Mutating a nanobody against an HxlR family regulator

How can a binder cover greasy side chains without stranding the charged and polar groups between them? That is the problem posed by this mostly helical site on a DNA-binding HxlR family transcriptional regulator from Methanococcus maripaludis. All structures and binding outcomes here are computed, not measured.

Target: MILKLINKKHVKEILYLLNSADELYFAEICKNIPEAHNGSINRTLQELYDFKMVSKREEGTTKLSKTFYSISILGMESLKFYELEEKLEEKYCTNGPII

Starting nanobody: QVQLVESGGGLVQAGGSLRLSCAVSGRIVFGLDIGWFRQAPGKEREFVATILAYRGKTLYADSVKGRFTISRDTAKNMVFLQMNSLKIEDTALYYCAVLIYRPIPEPPGPSDAPYWGQGTQVTVSS

Folding the sequences together gives this model.
Amino acid sequence: MILKLINKKHVKEILYLLNSADELYFAEICKNIPEAHNGSINRTLQELYDFKMVSKREEGTTKLSKTFYSISILGMESLKFYELEEKLEEKYCTNGPII
Amino acid sequence: QVQLVESGGGLVQAGGSLRLSCAVSGRIVFGLDIGWFRQAPGKEREFVATILAYRGKTLYADSVKGRFTISRDTAKNMVFLQMNSLKIEDTALYYCAVLIYRPIPEPPGPSDAPYWGQGTQVTVSS
Repeated sequence: MILKLINKKHVKEILYLLNSADELYFAEICKNIPEAHNGSINRTLQELYDFKMVSKREEGTTKLSKTFYSISILGMESLKFYELEEKLEEKYCTNGPII
Repeated sequence: QVQLVESGGGLVQAGGSLRLSCAVSGRIVFGLDIGWFRQAPGKEREFVATILAYRGKTLYADSVKGRFTISRDTAKNMVFLQMNSLKIEDTALYYCAVLIYRPIPEPPGPSDAPYWGQGTQVTVSS
């Protein structure tokens, strides 16, 4: 379910990061989310890929390959759920959560 | 491909106002950190203002605080810069840019921007 997936830990940050770039390989993604363990990011990227919210591109040989991730159309459209959340909280709550 | 197109520049007298627009295509504006930068002749490109993906929070350069307001219209996929109380030193080519997302917000530099518009000229006369 889209709502369950987009509410999982680190998913918002991964989607925002990929939305701000054409593509990033795994180590670049981990560098930009330093509070997350790399294994957690890898599992989350696999879930997003399986749900078609991100795309993969493999580069290199069978022994040495890099996986590059990019946000899909579904991933970009899913950001609208975060937008609606912010709009509702802003309209009906005097102050939203503090960063 | 992400594209940014600025508009709204022009000639204005000191003390006047202008509103710049940035039309974004290829990405939705919600979920992006988008900034305005400016470059005067013979100077480096400098940060002016940014609107963050997180809650639409805004950051401003000290030189424009209280005079400039950045905003967005996510339904139209646009970002705006309202420039009031314009000074001669505000004369520059103004760019909008997409900034690489950072979990901890801080004032960006030009090296943080992988995508730029072509710019719109603002000229403030006495």

Numbering runs sequentially along each chain, without an antibody scheme. Mutations are in the nanobody, whose binding loops are CDR1 to CDR3, and the residues they contact are the target's. Each mutant is made from and compared with the working design, the best so far.

1. Problem: What does tyrosine 101 to phenylalanine do in CDR3? Solution: It is predicted to be neutral and is not kept. Either ring rests against Glu13, Tyr16 and Leu17, and the backbone still hydrogen-bonds to Ser20, so the hydroxyl seems dispensable.

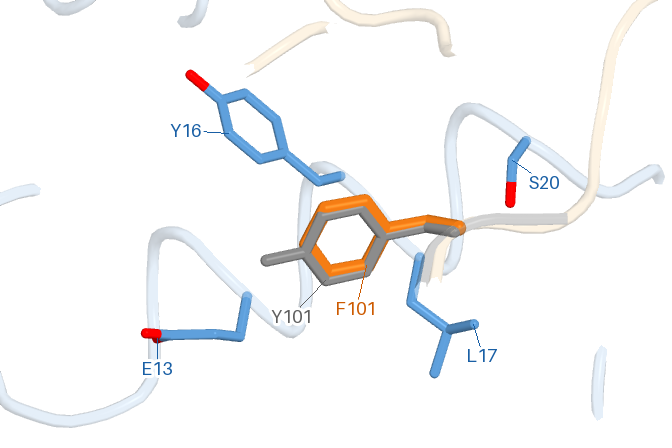
Tyrosine 101 to phenylalanine beside Glu13, Tyr16, Leu17 and Ser20, with the old side chain gray, the new orange and the target blue. Each close-up shows one of several predicted models, with close polar atoms joined by dashes; the text follows the consensus of the predictions, so the two can differ.

2. Problem: How does proline 105 to leucine, also in CDR3, fare? Solution: The prediction is neutral, and proline stays. Neither residue keeps in contact with the target.

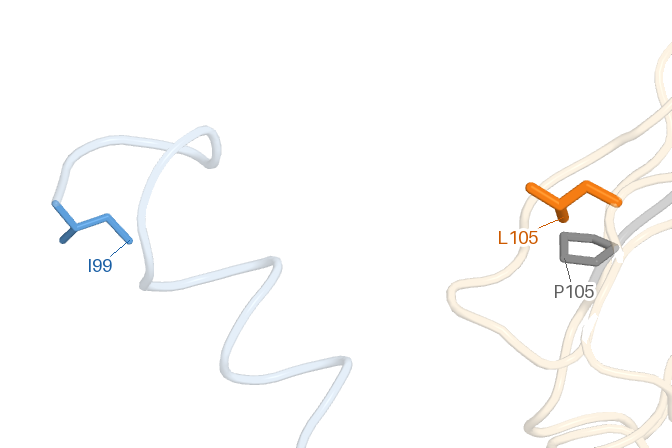
Proline 105 to leucine, with target Ile99.

3. Problem: What follows from leucine 32 to tyrosine in CDR1? Solution: This is predicted to be strongly deleterious. Leucine fits against Asn19 and Ser20, whereas the mutant cannot be placed reliably. The ring may be too bulky.

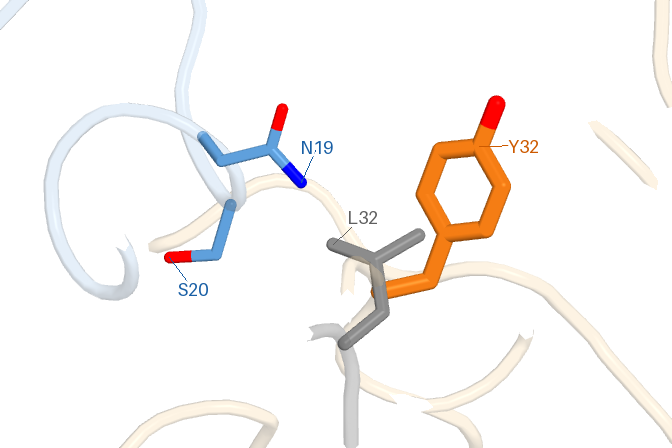
Leucine 32 to tyrosine, with Asn19 and Ser20.

4. Problem: What about phenylalanine 30 to tyrosine in CDR1? Solution: The mutation is predicted to be neutral and is set aside. The ring still lies against Tyr16, Tyr82, Glu83 and Glu86, adding Leu79 and hydrogen bonds to Tyr16 and Glu86. Those bonds may only repay the cost of taking the hydroxyl out of water.

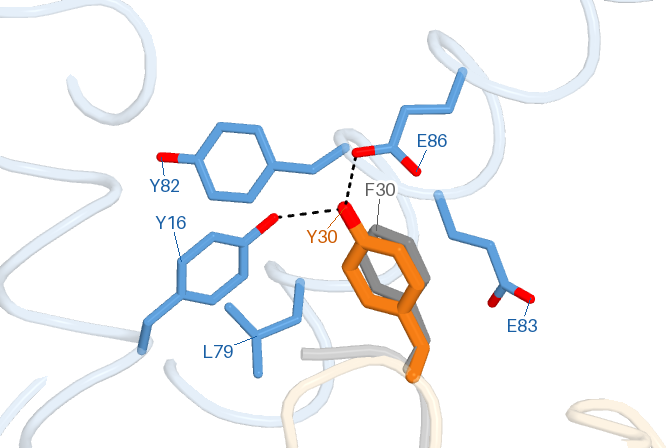
Phenylalanine 30 to tyrosine among Tyr16, Leu79, Tyr82, Glu83 and Glu86.

5. Problem: What if phenylalanine 30 to tyrosine and tyrosine 101 to phenylalanine join tyrosine 115 to tryptophan in CDR3? Solution: The trio is predicted to be beneficial and becomes the working design. The first two make the contacts they made alone. Trp115 trades hydrogen bonds with Asp22 for broader packing across Ser20, Ala21 and Asp22. That may help, but this mutation is not tested alone.

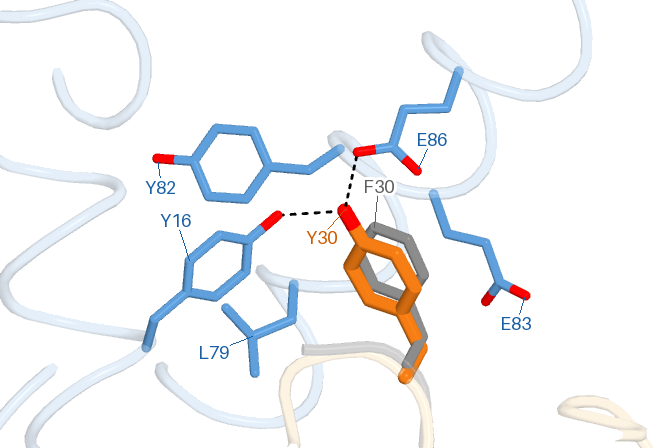
Phenylalanine 30 to tyrosine, with Tyr16, Leu79, Tyr82, Glu83 and Glu86.

6. Problem: How does glycine 109 to glutamate in CDR3 compare? Solution: It is predicted to be beneficial and is kept. Neither residue holds a target contact, and although binder Ile28 shifts from Leu79 to Met76, the contacts do not explain the gain.

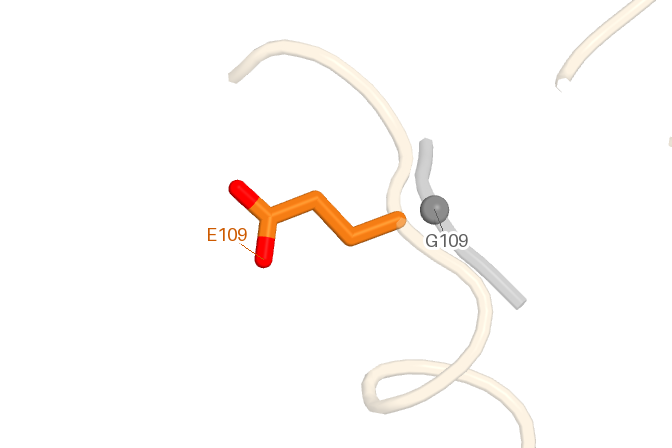
Glycine 109 to glutamate, with no target residue close enough to draw.

7. Problem: What is the effect of phenylalanine 101 to leucine? Solution: A strongly deleterious effect is predicted. Leucine touches Tyr16 and Ser20 but loses Glu13, Leu17 and the backbone hydrogen bond, while binder Ile100 also leaves Leu17. A broad ring apparently spans this helix better than a branched chain.

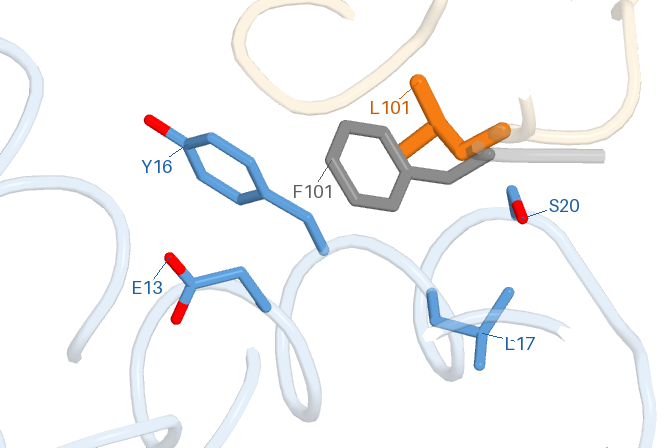
Phenylalanine 101 to leucine, with Glu13, Tyr16, Leu17 and Ser20.

8. Problem: How do arginine 27 to valine (CDR1), tyrosine 54 to asparagine (CDR2) and tryptophan 115 to histidine fare together? Solution: They are predicted to be strongly deleterious. Valine cannot replace arginine's hydrogen bonds to the Asn19 and Ala21 backbone. His115 bonds to Asp22 but gives up tryptophan's packing, and position 54 loses only faint contacts. The blame cannot be apportioned.

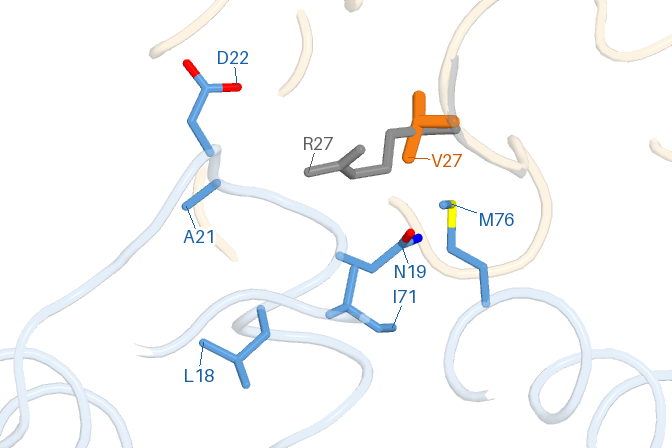
Arginine 27 to valine, with Asn19, Ala21 and Met76.

9. Problem: What does tryptophan 115 to isoleucine do? Solution: This mutant is predicted to be strongly deleterious. Isoleucine merely grazes Ser20 and Asp22, and binder Leu32 loses Ser20. Hydrophobicity seems insufficient without the ring's flat surface.

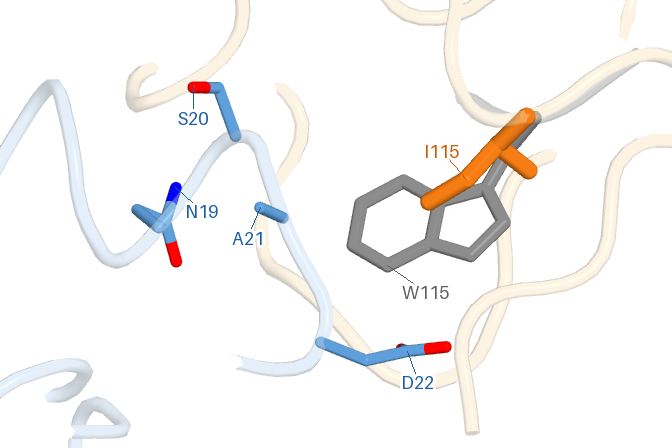
Tryptophan 115 to isoleucine, with Ser20, Ala21 and Asp22.

10. Problem: What comes of arginine 27 to tryptophan, leucine 32 to tyrosine and, in CDR3, leucine 99 to glutamine? Solution: The set is predicted to be strongly deleterious, and no dependable binding arrangement emerges. Tyr32 did the same alone, so the other mutations cannot be judged.

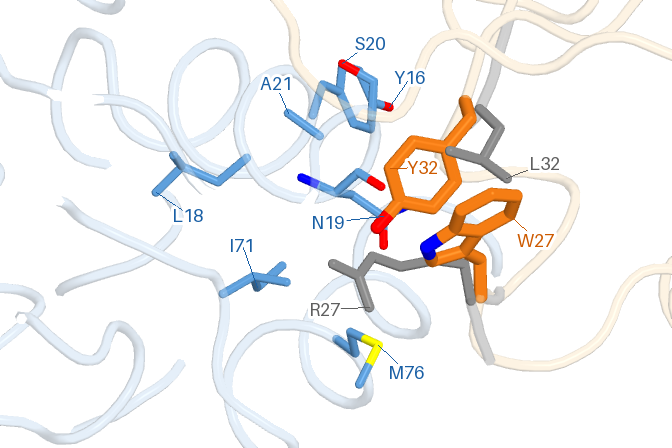
Arginine 27 to tryptophan and leucine 32 to tyrosine, overlaid on the working design's pose near Asn19, Ser20 and Ala21.

11. Problem: What happens with proline 103 to serine in CDR3? Solution: The change is predicted to be beneficial and is carried forward. Proline simply leans on Asn32. Serine hydrogen-bonds to the Asn32 backbone and Glu35 and touches Ile33, while binder Ile104 gains Pro34. Its hydroxyl and backbone NH, both absent in proline, probably suit this polar loop.

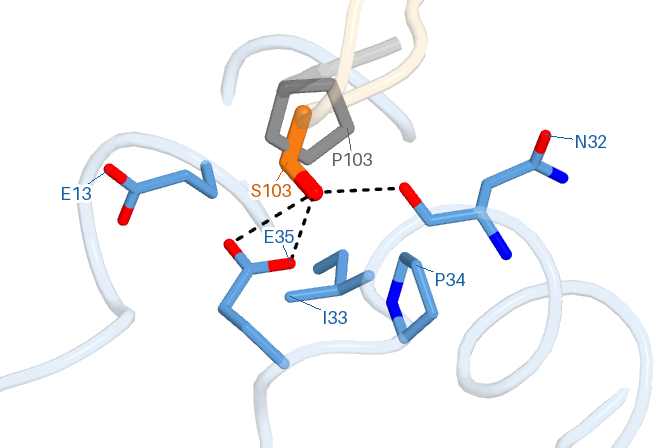
Proline 103 to serine, with Asn32, Ile33, Pro34 and Glu35.

12. Problem: How do tyrosine 30 to phenylalanine, isoleucine 100 to proline (CDR3) and phenylalanine 101 to tyrosine combine? Solution: The result is predicted to be deleterious. Phe30 lacks the hydrogen bond to Tyr16, Pro100 leaves Leu17, and Tyr101 loses Glu13 and Ser20. Both ring swaps were neutral earlier, so proline distorting the loop is a plausible but unproven cause.

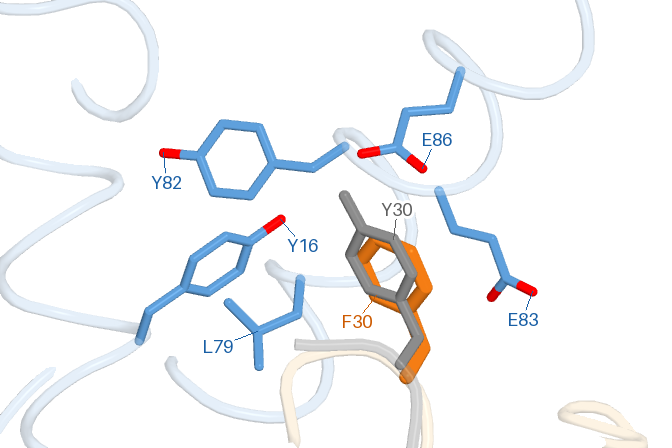
Tyrosine 30 to phenylalanine, with Tyr16, Leu79, Tyr82, Glu83 and Glu86.

13. Problem: What about arginine 27 to phenylalanine with proline 114 to histidine in CDR3? Solution: The pair is predicted to be strongly deleterious, leaving the binder's placement uncertain. Phenylalanine cannot donate arginine's hydrogen bonds, whereas Pro114 only brushed Ser20, but either mutation could be responsible.

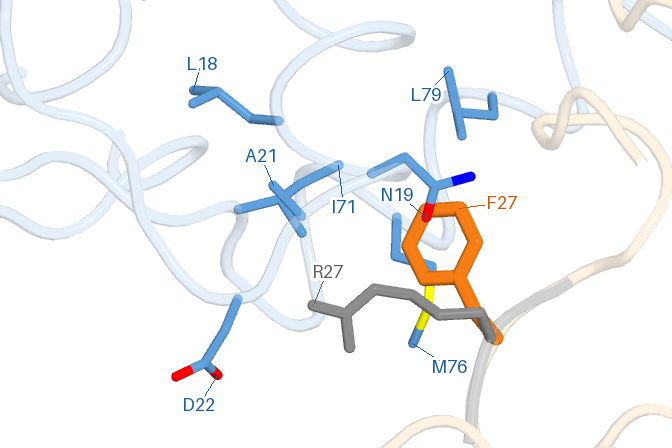
Arginine 27 to phenylalanine, overlaid on the working design's pose near Asn19, Ala21 and Met76.

14. Problem: What results from glycine 31 to tryptophan (CDR1), tyrosine 54 to phenylalanine and serine 103 to asparagine? Solution: The predicted outcome is strongly deleterious. Trp31 gains Tyr16, Leu79, Lys80 and Glu83, but Phe54 lacks the hydrogen bond tyrosine now makes to Glu13, and Asn103 loses serine's bonds. Binder Arg27 also releases Ala21. The added packing apparently cannot compensate.

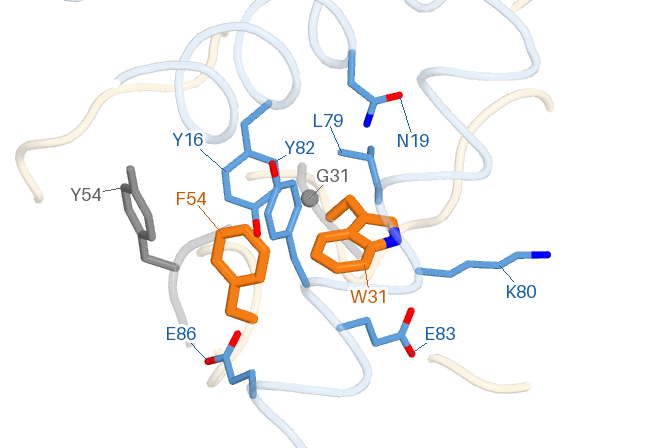
Glycine 31 to tryptophan and tyrosine 54 to phenylalanine, with Tyr16, Leu79, Lys80, Glu83 and Glu86.

15. Problem: How do tyrosine 30 to phenylalanine, serine 103 to leucine and tryptophan 115 to tyrosine perform? Solution: Together they are predicted to be strongly deleterious. Leu103 exchanges serine's hydrogen bonds for contact with Glu13, Phe30 drops its bond to Tyr16, and Tyr115 covers less of the target despite bonding to Asp22. Each loss may contribute.

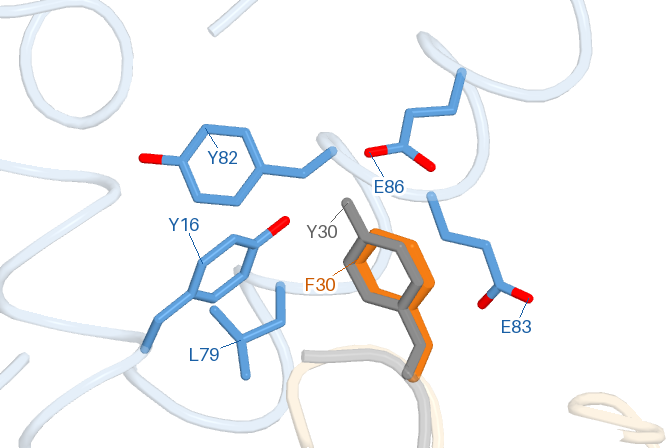
Tyrosine 30 to phenylalanine, with Tyr16, Leu79, Tyr82, Glu83 and Glu86.

16. Problem: What does lysine 57 to serine do in CDR2? Solution: It is predicted to be neutral, so lysine remains. Neither side chain engages the target persistently.

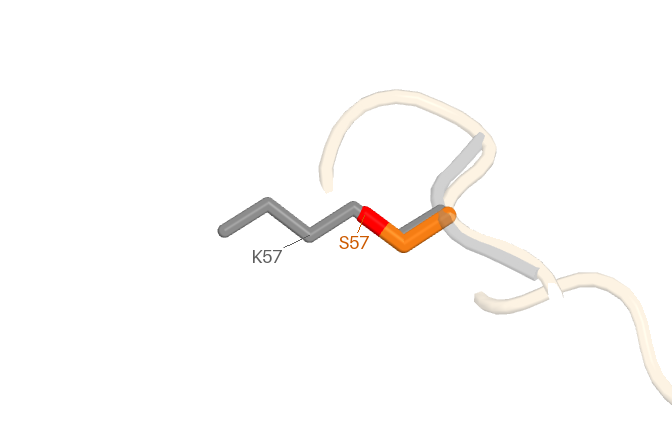
Lysine 57 to serine, with no target residue close enough to draw.

17. Problem: What follows from phenylalanine 101 to aspartate with isoleucine 104 to leucine in CDR3? Solution: This mutant is predicted to be strongly deleterious. Both positions lose their target contacts, and binder Ser103 lets go of Asn32. A carboxylate probably suits neither greasy Leu17 nor acidic Glu13, though Leu104 may share the blame.

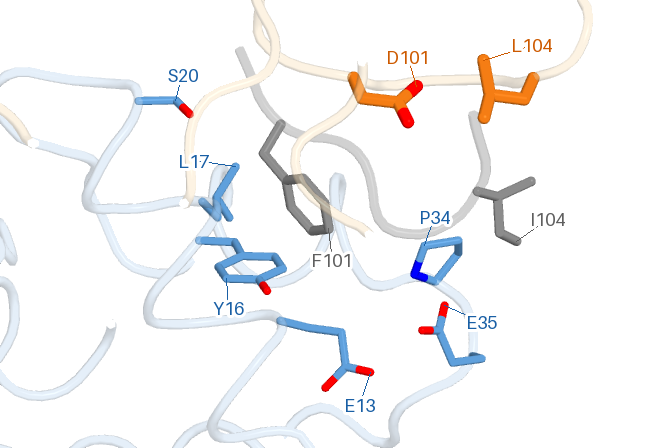
Phenylalanine 101 to aspartate and isoleucine 104 to leucine, with Glu13, Tyr16, Leu17 and Pro34.

18. Problem: How does leucine 52 to isoleucine in CDR2 fare with proline 114 to glutamine? Solution: The pair is predicted to be beneficial and is adopted. Position 52 has no lasting target contact either way, and Gln114 only skims Ser20 and Ala21, so the contacts leave the improvement unexplained.

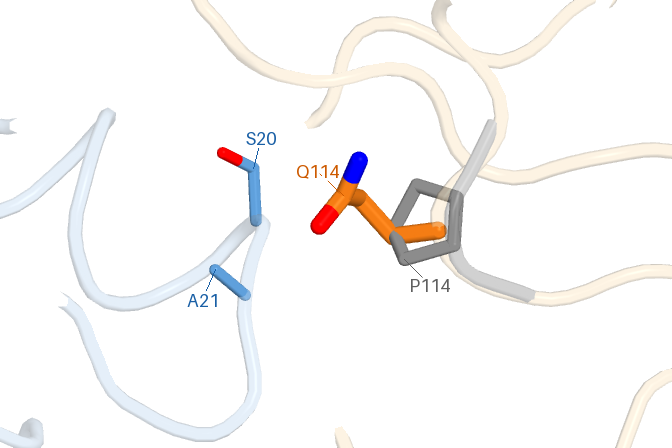
Proline 114 to glutamine, with Ser20 and Ala21.

That mutant is the best overall, confidently modelled and predicted to bind far better than the start. Its new residues are Tyr30, Ile52, Phe101, Ser103, Glu109, Gln114 and Trp115.

Final nanobody: QVQLVESGGGLVQAGGSLRLSCAVSGRIVYGLDIGWFRQAPGKEREFVATIIAYRGKTLYADSVKGRFTISRDTAKNMVFLQMNSLKIEDTALYYCAVLIFRSIPEPPEPSDAQWWGQGTQVTVSS

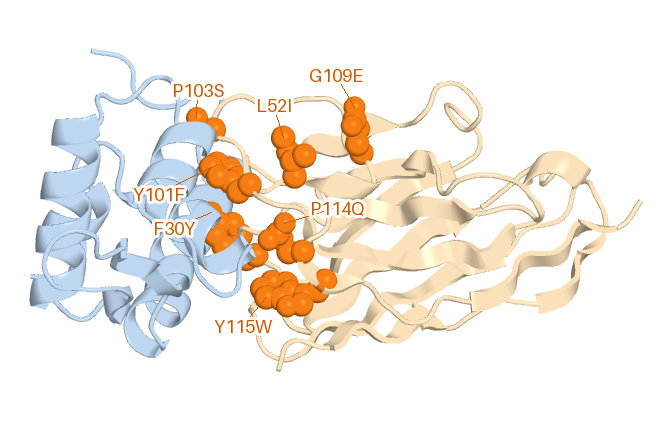
The final complex, with the target pale blue, the binder pale orange and mutated side chains as orange spheres.

The predictions favor binder rings at three positions: phenylalanine or tyrosine at 101 over the target's Glu13, Tyr16 and Leu17, either of those at 30 between Tyr16 and the Tyr82 helix, and tryptophan at 115 across Ser20 to Asp22. They also favor a small hydrogen-bonding serine at 103 beside Asn32 and Glu35, and leucine at 32 against Asn19 and Ser20.

Binder Arg27, which bonds to the target backbone, and Ile100, against Leu17, look worth keeping, though each is changed only alongside other positions. The binder's Arg55 salt bridge to Glu89 and Thr74 hydrogen bond to Glu83 persist but go untested.

The predictions argue against leucine at 101, isoleucine at 115 and tyrosine at 32. On the weaker evidence of combined mutations, they also disfavor aspartate at 101, proline at 100, and asparagine or leucine at 103.